# Side-chain changes in an antibody Fv against a HicA family toxin

The target was a bacterial HicA family toxin from a type II toxin-antitoxin system.

Target sequence: MRMPRDISGSELTKLLNKFGYVSIRQTGSHIRLTTQQNGEHSITIPYHNPLRVGTLSAILADVANHLGFTKDELMRKLFEE

Starting Fv, numbered sequentially along each chain: VH: QVQLQESGPGLVKPSETLSLTCTVSGFSVDTRLLHWVRQAPGKGLEWLGVIYADGDIYYNTPFTSRLTISVDTSKNQFSLKLSSVTAADTAVYYCARERVNYLDHWGQGTLVTVSS VL: EIVLTQSPDFQSVTPKEKVTITCRASQSVDNDLHWYQQKPDQSPKLLIKHASTLQSGIPSRFSGSGSGTDFTLTINSLEAEDAATYYCQQGWSDLYTFGQGTKLEIK

Predicted complex (target, then binder):
Amino acid sequence: MRMPRDISGSELTKLLNKFGYVSIRQTGSHIRLTTQQNGEHSITIPYHNPLRVGTLSAILADVANHLGFTKDELMRKLFEE
Amino acid sequence: QVQLQESGPGLVKPSETLSLTCTVSGFSVDTRLLHWVRQAPGKGLEWLGVIYADGDIYYNTPFTSRLTISVDTSKNQFSLKLSSVTAADTAVYYCARERVNYLDHWGQGTLVTVSS
Amino acid sequence: EIVLTQSPDFQSVTPKEKVTITCRASQSVDNDLHWYQQKPDQSPKLLIKHASTLQSGIPSRFSGSGSGTDFTLTINSLEAEDAATYYCQQGWSDLYTFGQGTKLEIK
Repeated sequence: MRMPRDISGSELTKLLNKFGYVSIRQTGSHIRLTTQQNGEHSITIPYHNPLRVGTLSAILADVANHLGFTKDELMRKLFEE
Repeated sequence: QVQLQESGPGLVKPSETLSLTCTVSGFSVDTRLLHWVRQAPGKGLEWLGVIYADGDIYYNTPFTSRLTISVDTSKNQFSLKLSSVTAADTAVYYCARERVNYLDHWGQGTLVTVSS
Repeated sequence: EIVLTQSPDFQSVTPKEKVTITCRASQSVDNDLHWYQQKPDQSPKLLIKHASTLQSGIPSRFSGSGSGTDFTLTINSLEAEDAATYYCQQGWSDLYTFGQGTKLEIK
């Protein structure tokens, strides 16, 4: 699928909850999430509305690599299911 | 509850400007991509353009010289202006909201007739 | 411009029959192909998103398949209320396009 243009940082945080990502720290500009699924992994999501396409793509690639998905598989699980 | 509703004059004279407003509720206009689509009587759907949440705008190619889309965040509205109208611009005009490359909610539509 | 060509333009169908409508894109749209139903004097209603994902509240007799350039909408057992015009839409480009529509009537 085409990289979505309408996903905010807060929406991405909610979507990633299905893979065990939970907020452990929040600043005025970023949210720090961590998961224990497939091992411990932490990511930082900017408070942007919407997220820039490059930023969204990089976050999804990092998450997909950790979980053992392709980025396309992860996108399907987050945005189509 | 997400709702979109088109409003504006139902009759516009040839060569004048067609002006419509879409009022939205259940979300803020600056959080979603918002589209205009029209349908001439008995014809198919024609995409007119989109305004992005960050203010970027894309118009369908035949309309780039006549079409203006704008947003008013304080009123939670977005608008369409189509200049120099002819009878070919007679249509039902819809506003619609995008989610992840598809249009999930549509207004009820408003008929605009271009006639002397 | 990405052109979407639907087939057929019109079909008269008996209730409980299986109906297949196709949409062909002039270039790949990946899975950003969506289907809408429009009943007379109503707004379009989203049926299928991303080629095959059923929208919430849509009956399971509707299904979608395909990727790239060739897509299909299927109604497994047509009901009288399914008489409508059906449109495909691509969301791959910044400039969206619709197919020309397929009108279904009940015999």

Every structure and every effect on binding described here was predicted by computation, and none was measured.

## Light-chain D30→M

The light-chain D30→M substitution was predicted to reduce affinity relative to the starting design, which served as the first reference. In CDR-L1, D30 had hydrogen-bonded to the backbone of target M1, whereas methionine found no lasting contact. A carboxylate suits the amino end of a chain, and a hydrophobic side chain probably could not stand in for it. The change was dropped.

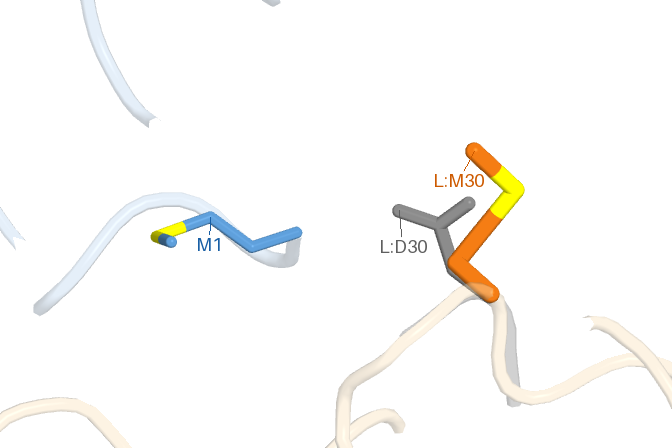
Light-chain D30→M beside target M1, with the old side chain gray, the new one orange and target residues blue. Only one of the repeated predictions is pictured each time, with dashes for its possible hydrogen bonds; the description keeps to bonds found in a majority of the models.

## Light-chain N31→D

With light-chain N31→D, predicted binding deteriorated relative to the reference. Aspartate preserved this CDR-L1 residue's packing against target M1 and its hydrogen bond to the M1 backbone. However, the amide had also hydrogen-bonded to target E80, and the change put a negative charge beside that glutamate. Repulsion was the likely cost, and N31 stayed.

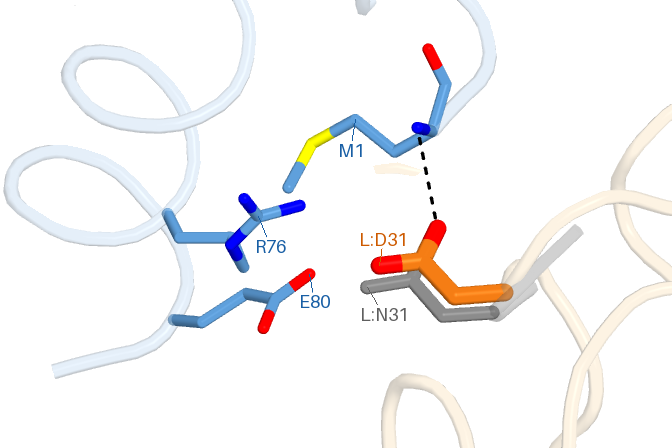
Light-chain N31→D with target M1, R76 and E80.

## Heavy-chain R32→H / light-chain W92→Y

When modeled together, heavy-chain R32→H / light-chain W92→Y appeared to impair binding severely. In the reference, R32 in CDR-H1 formed a salt bridge with target E11, while W92 in CDR-L3 lay against target M1 and R2 and hydrogen-bonded to R2 through its backbone. The variant could not be placed reliably on the target, so its contacts were unknown. A shorter, mostly neutral histidine or a smaller aromatic ring could each have been responsible, and neither was kept.

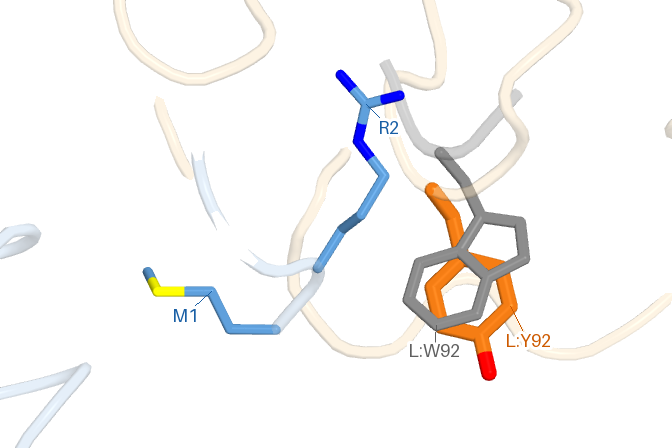
Light-chain W92→Y with target M1 and R2.

## Heavy-chain R99→Y / light-chain T53→S

The heavy-chain R99→Y / light-chain T53→S variant was expected to bind about as well as the reference. In CDR-H3, R99 gave up salt bridges with target D6 and E11, and the tyrosine rested against target I7 instead. In CDR-L2, serine packed against target E80, which threonine had only grazed. New packing may have offset the lost charge pairing, but this variant could not separate the changes. The reference stood.

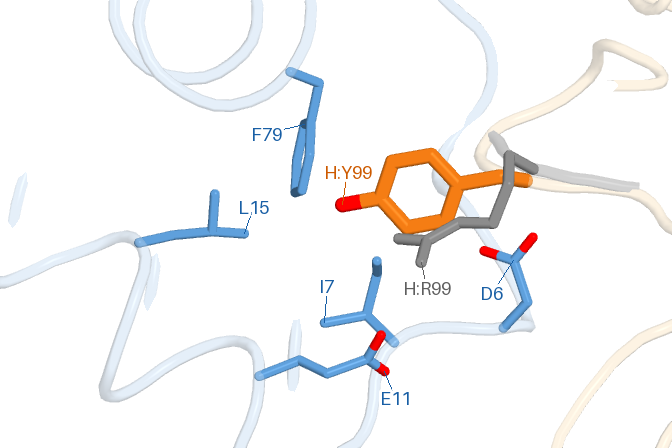
Heavy-chain R99→Y among target D6, I7, E11, L15 and F79.

## Light-chain W92→P

The light-chain W92→P substitution sharply reduced predicted affinity and was discarded. No dependable binding geometry emerged. Proline removed the broad indole that had covered target M1 and R2, and it may also have distorted the CDR-L3 backbone that hydrogen-bonded to R2. Made alone, this change showed the position to be sensitive in its own right.

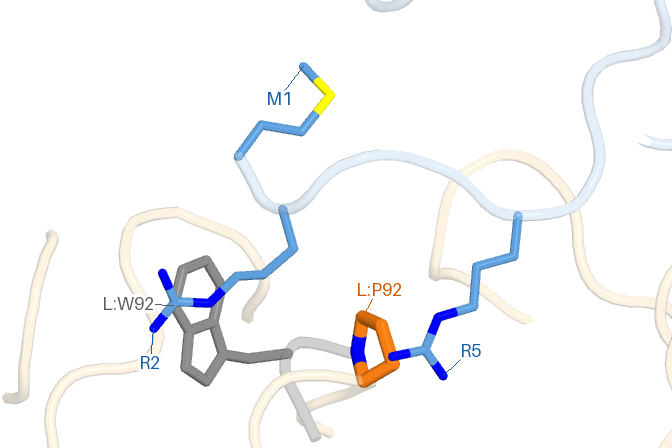
Light-chain W92→P with target M1, R2 and R5.

## Light-chain D32→E / W92→E

For light-chain D32→E / W92→E, computed binding fell below that of the reference. In CDR-L1, E32 kept the hydrogen bond to the backbone of target R2, but its packing shifted from target M1 to R2. E92 hardly reached R2, despite the complementary charge.

Elsewhere, heavy-chain N101 and the backbone of light-chain G91 gained hydrogen bonds to target R2, and light-chain D30 gained a salt bridge with target R76. These apparently did not repay the packing lost around M1, although neither change could be blamed individually. Both were dropped.

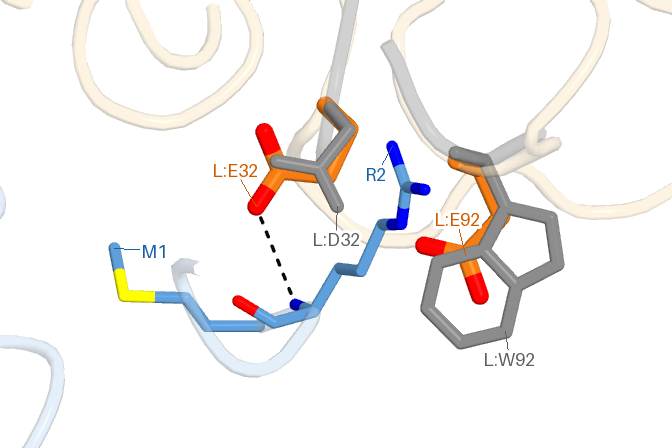
Light-chain D32→E / W92→E with target M1 and R2.

## Heavy-chain L33→F

In the model, heavy-chain L33→F appeared to weaken binding greatly. The CDR-H1 leucine had sat against target R5 and D6, and with phenylalanine there was no trustworthy placement of the Fv. The simplest inference was that the site lacked room for a rigid aromatic ring. The reference kept its leucine.

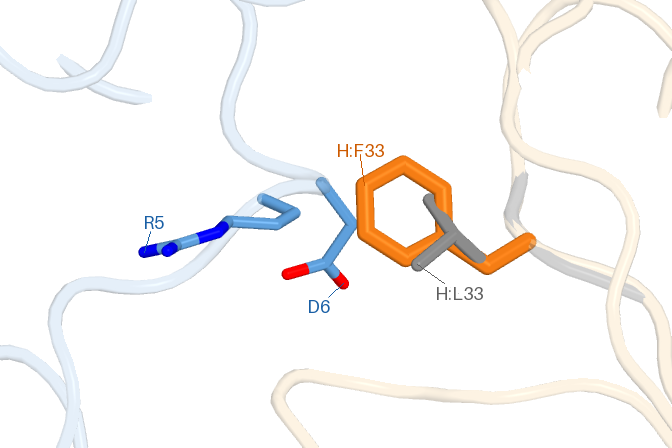
Heavy-chain L33→F, laid onto the reference's pose, with target R5 and D6.

## Light-chain T53→F

The light-chain T53→F variant probably bound about as well as the reference, according to the prediction. Phenylalanine lay against target E80 and E81, where threonine had only brushed E80. A nonpolar ring offers acidic side chains little, which may be why the added contact brought no benefit. It was not carried forward.

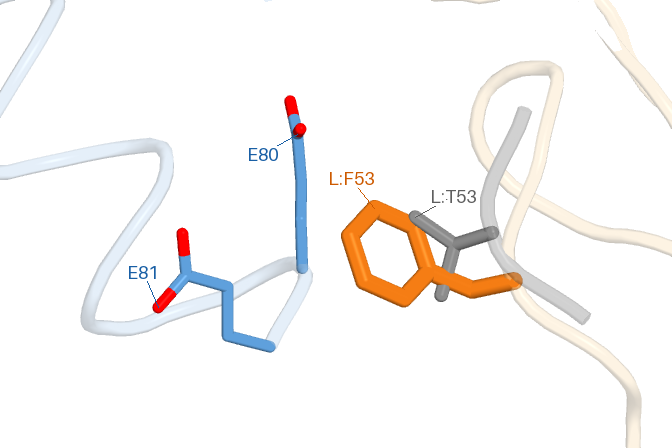
Light-chain T53→F with target E80 and E81.

## Heavy-chain Y102→R

The heavy-chain Y102→R substitution was predicted to enhance affinity greatly, and this variant became the reference. The CDR-H3 tyrosine had made no persistent target contact, and arginine only grazed target F79, so direct contacts did not explain the gain. Longer-range attraction to the neighboring acidic end of the target, E80 and E81, was one possibility.

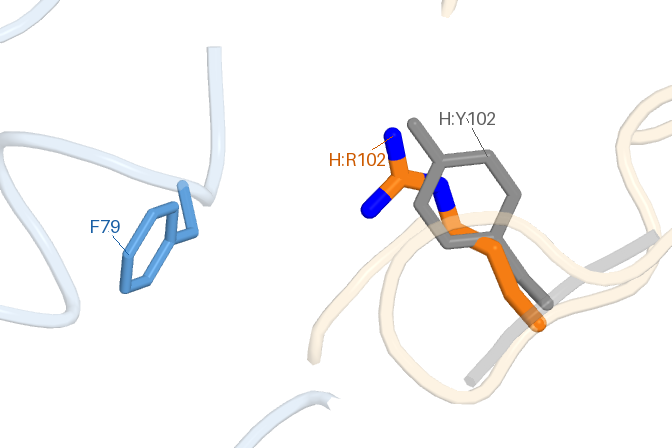
Heavy-chain Y102→R with target F79.

## Light-chain T53→K

With light-chain T53→K, predicted binding improved over the new reference, and the change was carried forward. In that reference, T53 hydrogen-bonded to target E80. Lysine packed against the same glutamate and formed a salt bridge with it, while heavy-chain R32 lost a hydrogen bond to the backbone of target D6. Earlier variants with serine or phenylalanine here had also packed against E80 without benefit, which pointed to the positive charge as the useful feature.

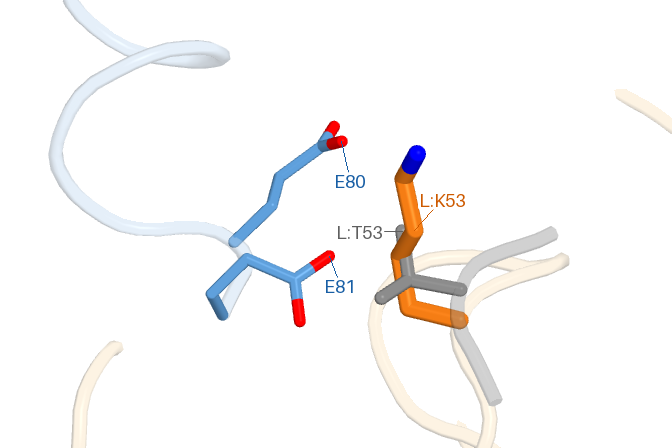
Light-chain T53→K with target E80 and E81.

## Heavy-chain R99→Y

Modeled as a single change, heavy-chain R99→Y appeared to impair binding. Tyrosine again traded the salt bridges with target D6 and E11 for packing against I7, and heavy-chain T31 lost contact with target N49. Heavy-chain R32 and R102 gained hydrogen bonds to the backbones of target D6 and F79, respectively, and light-chain K53 gained a salt bridge with target E81. These seemingly could not replace the charge pairing of R99, which was retained. The earlier neutral result may have depended on the accompanying serine or on the different reference.

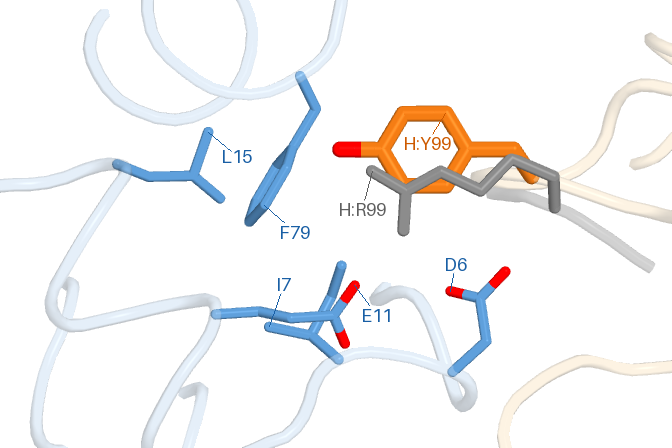
Heavy-chain R99→Y with target D6, I7, E11, L15 and F79.

## Heavy-chain V100→K

The heavy-chain V100→K variant was expected to bind less well, and it was set aside. Lysine preserved the CDR-H3 valine's packing against target P4 and F79 and its backbone hydrogen bond to D6. It also reached target I7 and hydrogen-bonded to the backbone of E81, while heavy-chain R99 gained packing against D6.

However, light-chain N31 lost its hydrogen bond to the target M1 backbone, and light-chain D94 lost a salt bridge with target R5. Those losses, or the cost of placing a charge among nonpolar residues, may have outweighed the extra reach.

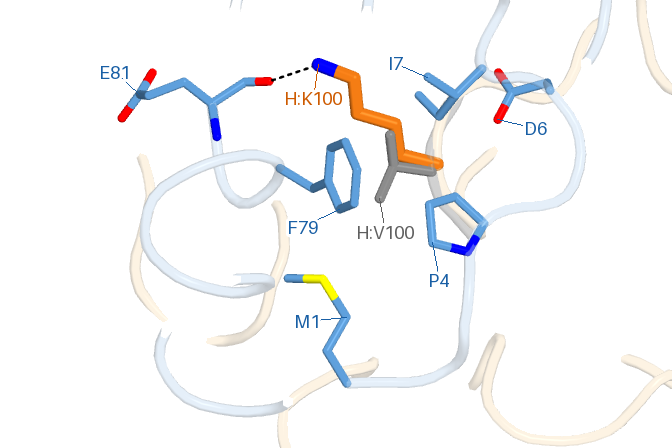
Heavy-chain V100→K among target M1, P4, D6, I7, F79 and E81.

## Light-chain S93→N

The light-chain S93→N substitution lowered predicted affinity and was not kept. Both serine and asparagine at this CDR-L3 position only skimmed target R2. Heavy-chain R99 gained a hydrogen bond to the backbone of target D6, and heavy-chain E98 no longer sat close to that like-charged residue. Both shifts looked favorable, so the contacts left the result unexplained.

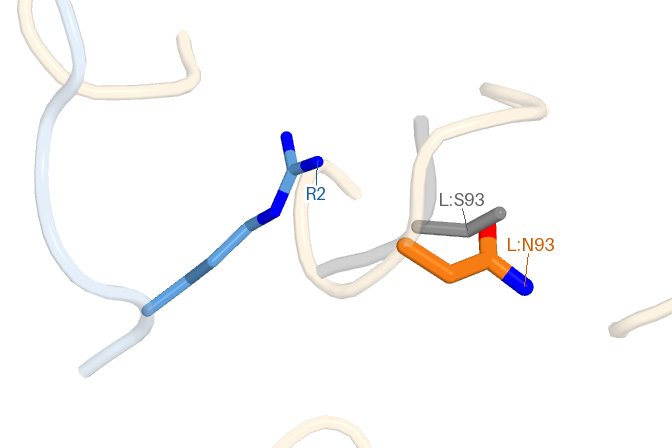
Light-chain S93→N with target R2.

## Heavy-chain L33→P / Y52→E

For heavy-chain L33→P / Y52→E, computed binding improved, and the pair entered the reference. In CDR-H2, Y52 had rested against target R5, whereas glutamate formed salt bridges with target R2 and R5. The compact proline kept leucine's packing against R5 and D6. Heavy-chain R32 also gained packing against target D6, and light-chain N31 lost its hydrogen bond to the target M1 backbone. Pairing an acid with the target's arginines was a plausible source of the gain, but neither change was tried alone.

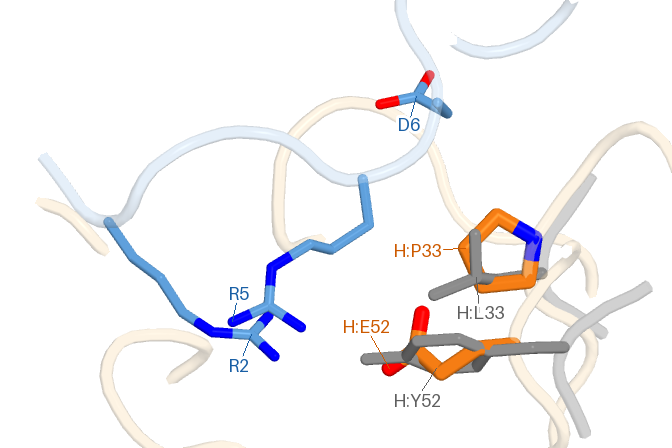
Heavy-chain L33→P / Y52→E with target R2, R5 and D6.

## Heavy-chain R99→Y in the presence of P33 and E52

Modeled on this reference, heavy-chain R99→Y appeared to impair binding severely, and arginine stayed. Once more, packing against target I7 replaced the salt bridges with D6 and E11. Heavy-chain R32 picked up a salt bridge with target E11 and a hydrogen bond to the D6 backbone, and heavy-chain R102 bonded to the target F79 backbone.

Meanwhile, heavy-chain T31, R32 and P33 lost their packing against target N49, D6 and R5, respectively. This broader loosening of CDR-H1 may explain why the same change cost more here.

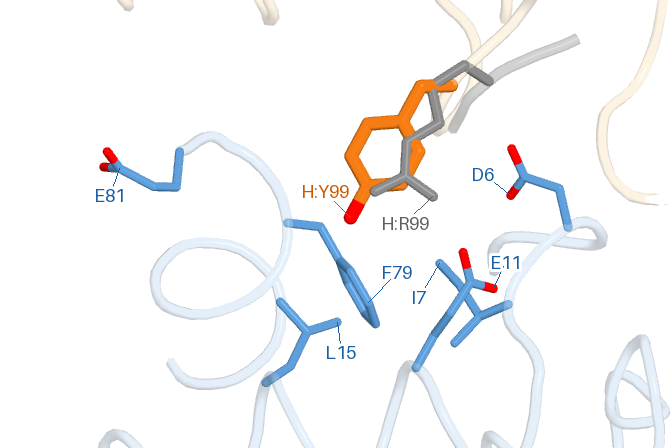
Heavy-chain R99→Y with target D6, I7, E11, L15, F79 and E81.

## Heavy-chain T31→Y

The heavy-chain T31→Y variant was predicted to bind about as well as the reference. Tyrosine in CDR-H1 leaned against target N49 as threonine had, and light-chain K49 gained contact with target E81. The larger ring found no new partner, which fitted the neutral result, and it was not adopted.

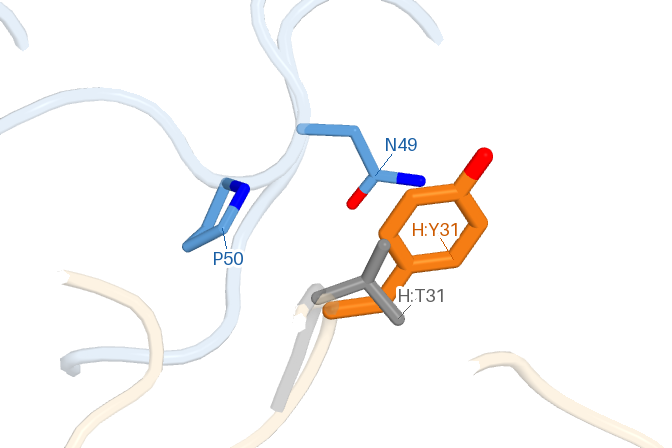
Heavy-chain T31→Y with target N49 and P50.

## The final design and what the predictions favored

The best design carried heavy-chain L33→P / Y52→E / Y102→R and light-chain T53→K. It was predicted to bind far better than the starting Fv, with a confidently modeled interface.

Final sequence: VH: QVQLQESGPGLVKPSETLSLTCTVSGFSVDTRPLHWVRQAPGKGLEWLGVIEADGDIYYNTPFTSRLTISVDTSKNQFSLKLSSVTAADTAVYYCARERVNRLDHWGQGTLVTVSS VL: EIVLTQSPDFQSVTPKEKVTITCRASQSVDNDLHWYQQKPDQSPKLLIKHASKLQSGIPSRFSGSGSGTDFTLTINSLEAEDAATYYCQQGWSDLYTFGQGTKLEIK

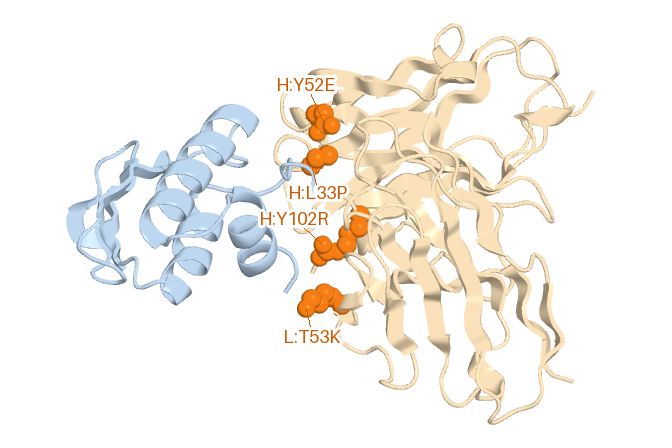
The final complex, with the target pale blue, the Fv pale orange and side chains that differ from the start as orange spheres.

The predictions favored charge matched to each patch of the target. Acidic heavy-chain E52 and light-chain D94 paired with target R2 and R5, while heavy-chain R99 paired with target D6 and E11. Near the target's acidic C-terminus, basic residues were preferred at heavy-chain 102 and light-chain 53, although in the final model R102 had no firm contact and K53 only packed against E80.

Around target M1 and R2, the favored arrangement kept tryptophan at light-chain 92, with hydrogen bonds from light-chain D30 and D32 and heavy-chain N101. It also kept a neutral amide at light-chain 31 facing target E80, a small hydrophobic residue at heavy-chain 100 against target P4 and F79, and a compact residue at heavy-chain 33.

The predictions argued against an acid beside target E80, phenylalanine at heavy-chain 33, lysine at heavy-chain 100, asparagine at light-chain 93, and giving up light-chain D30, light-chain W92 or heavy-chain R99. Aromatic bulk at heavy-chain 31 or light-chain 53 brought no predicted benefit.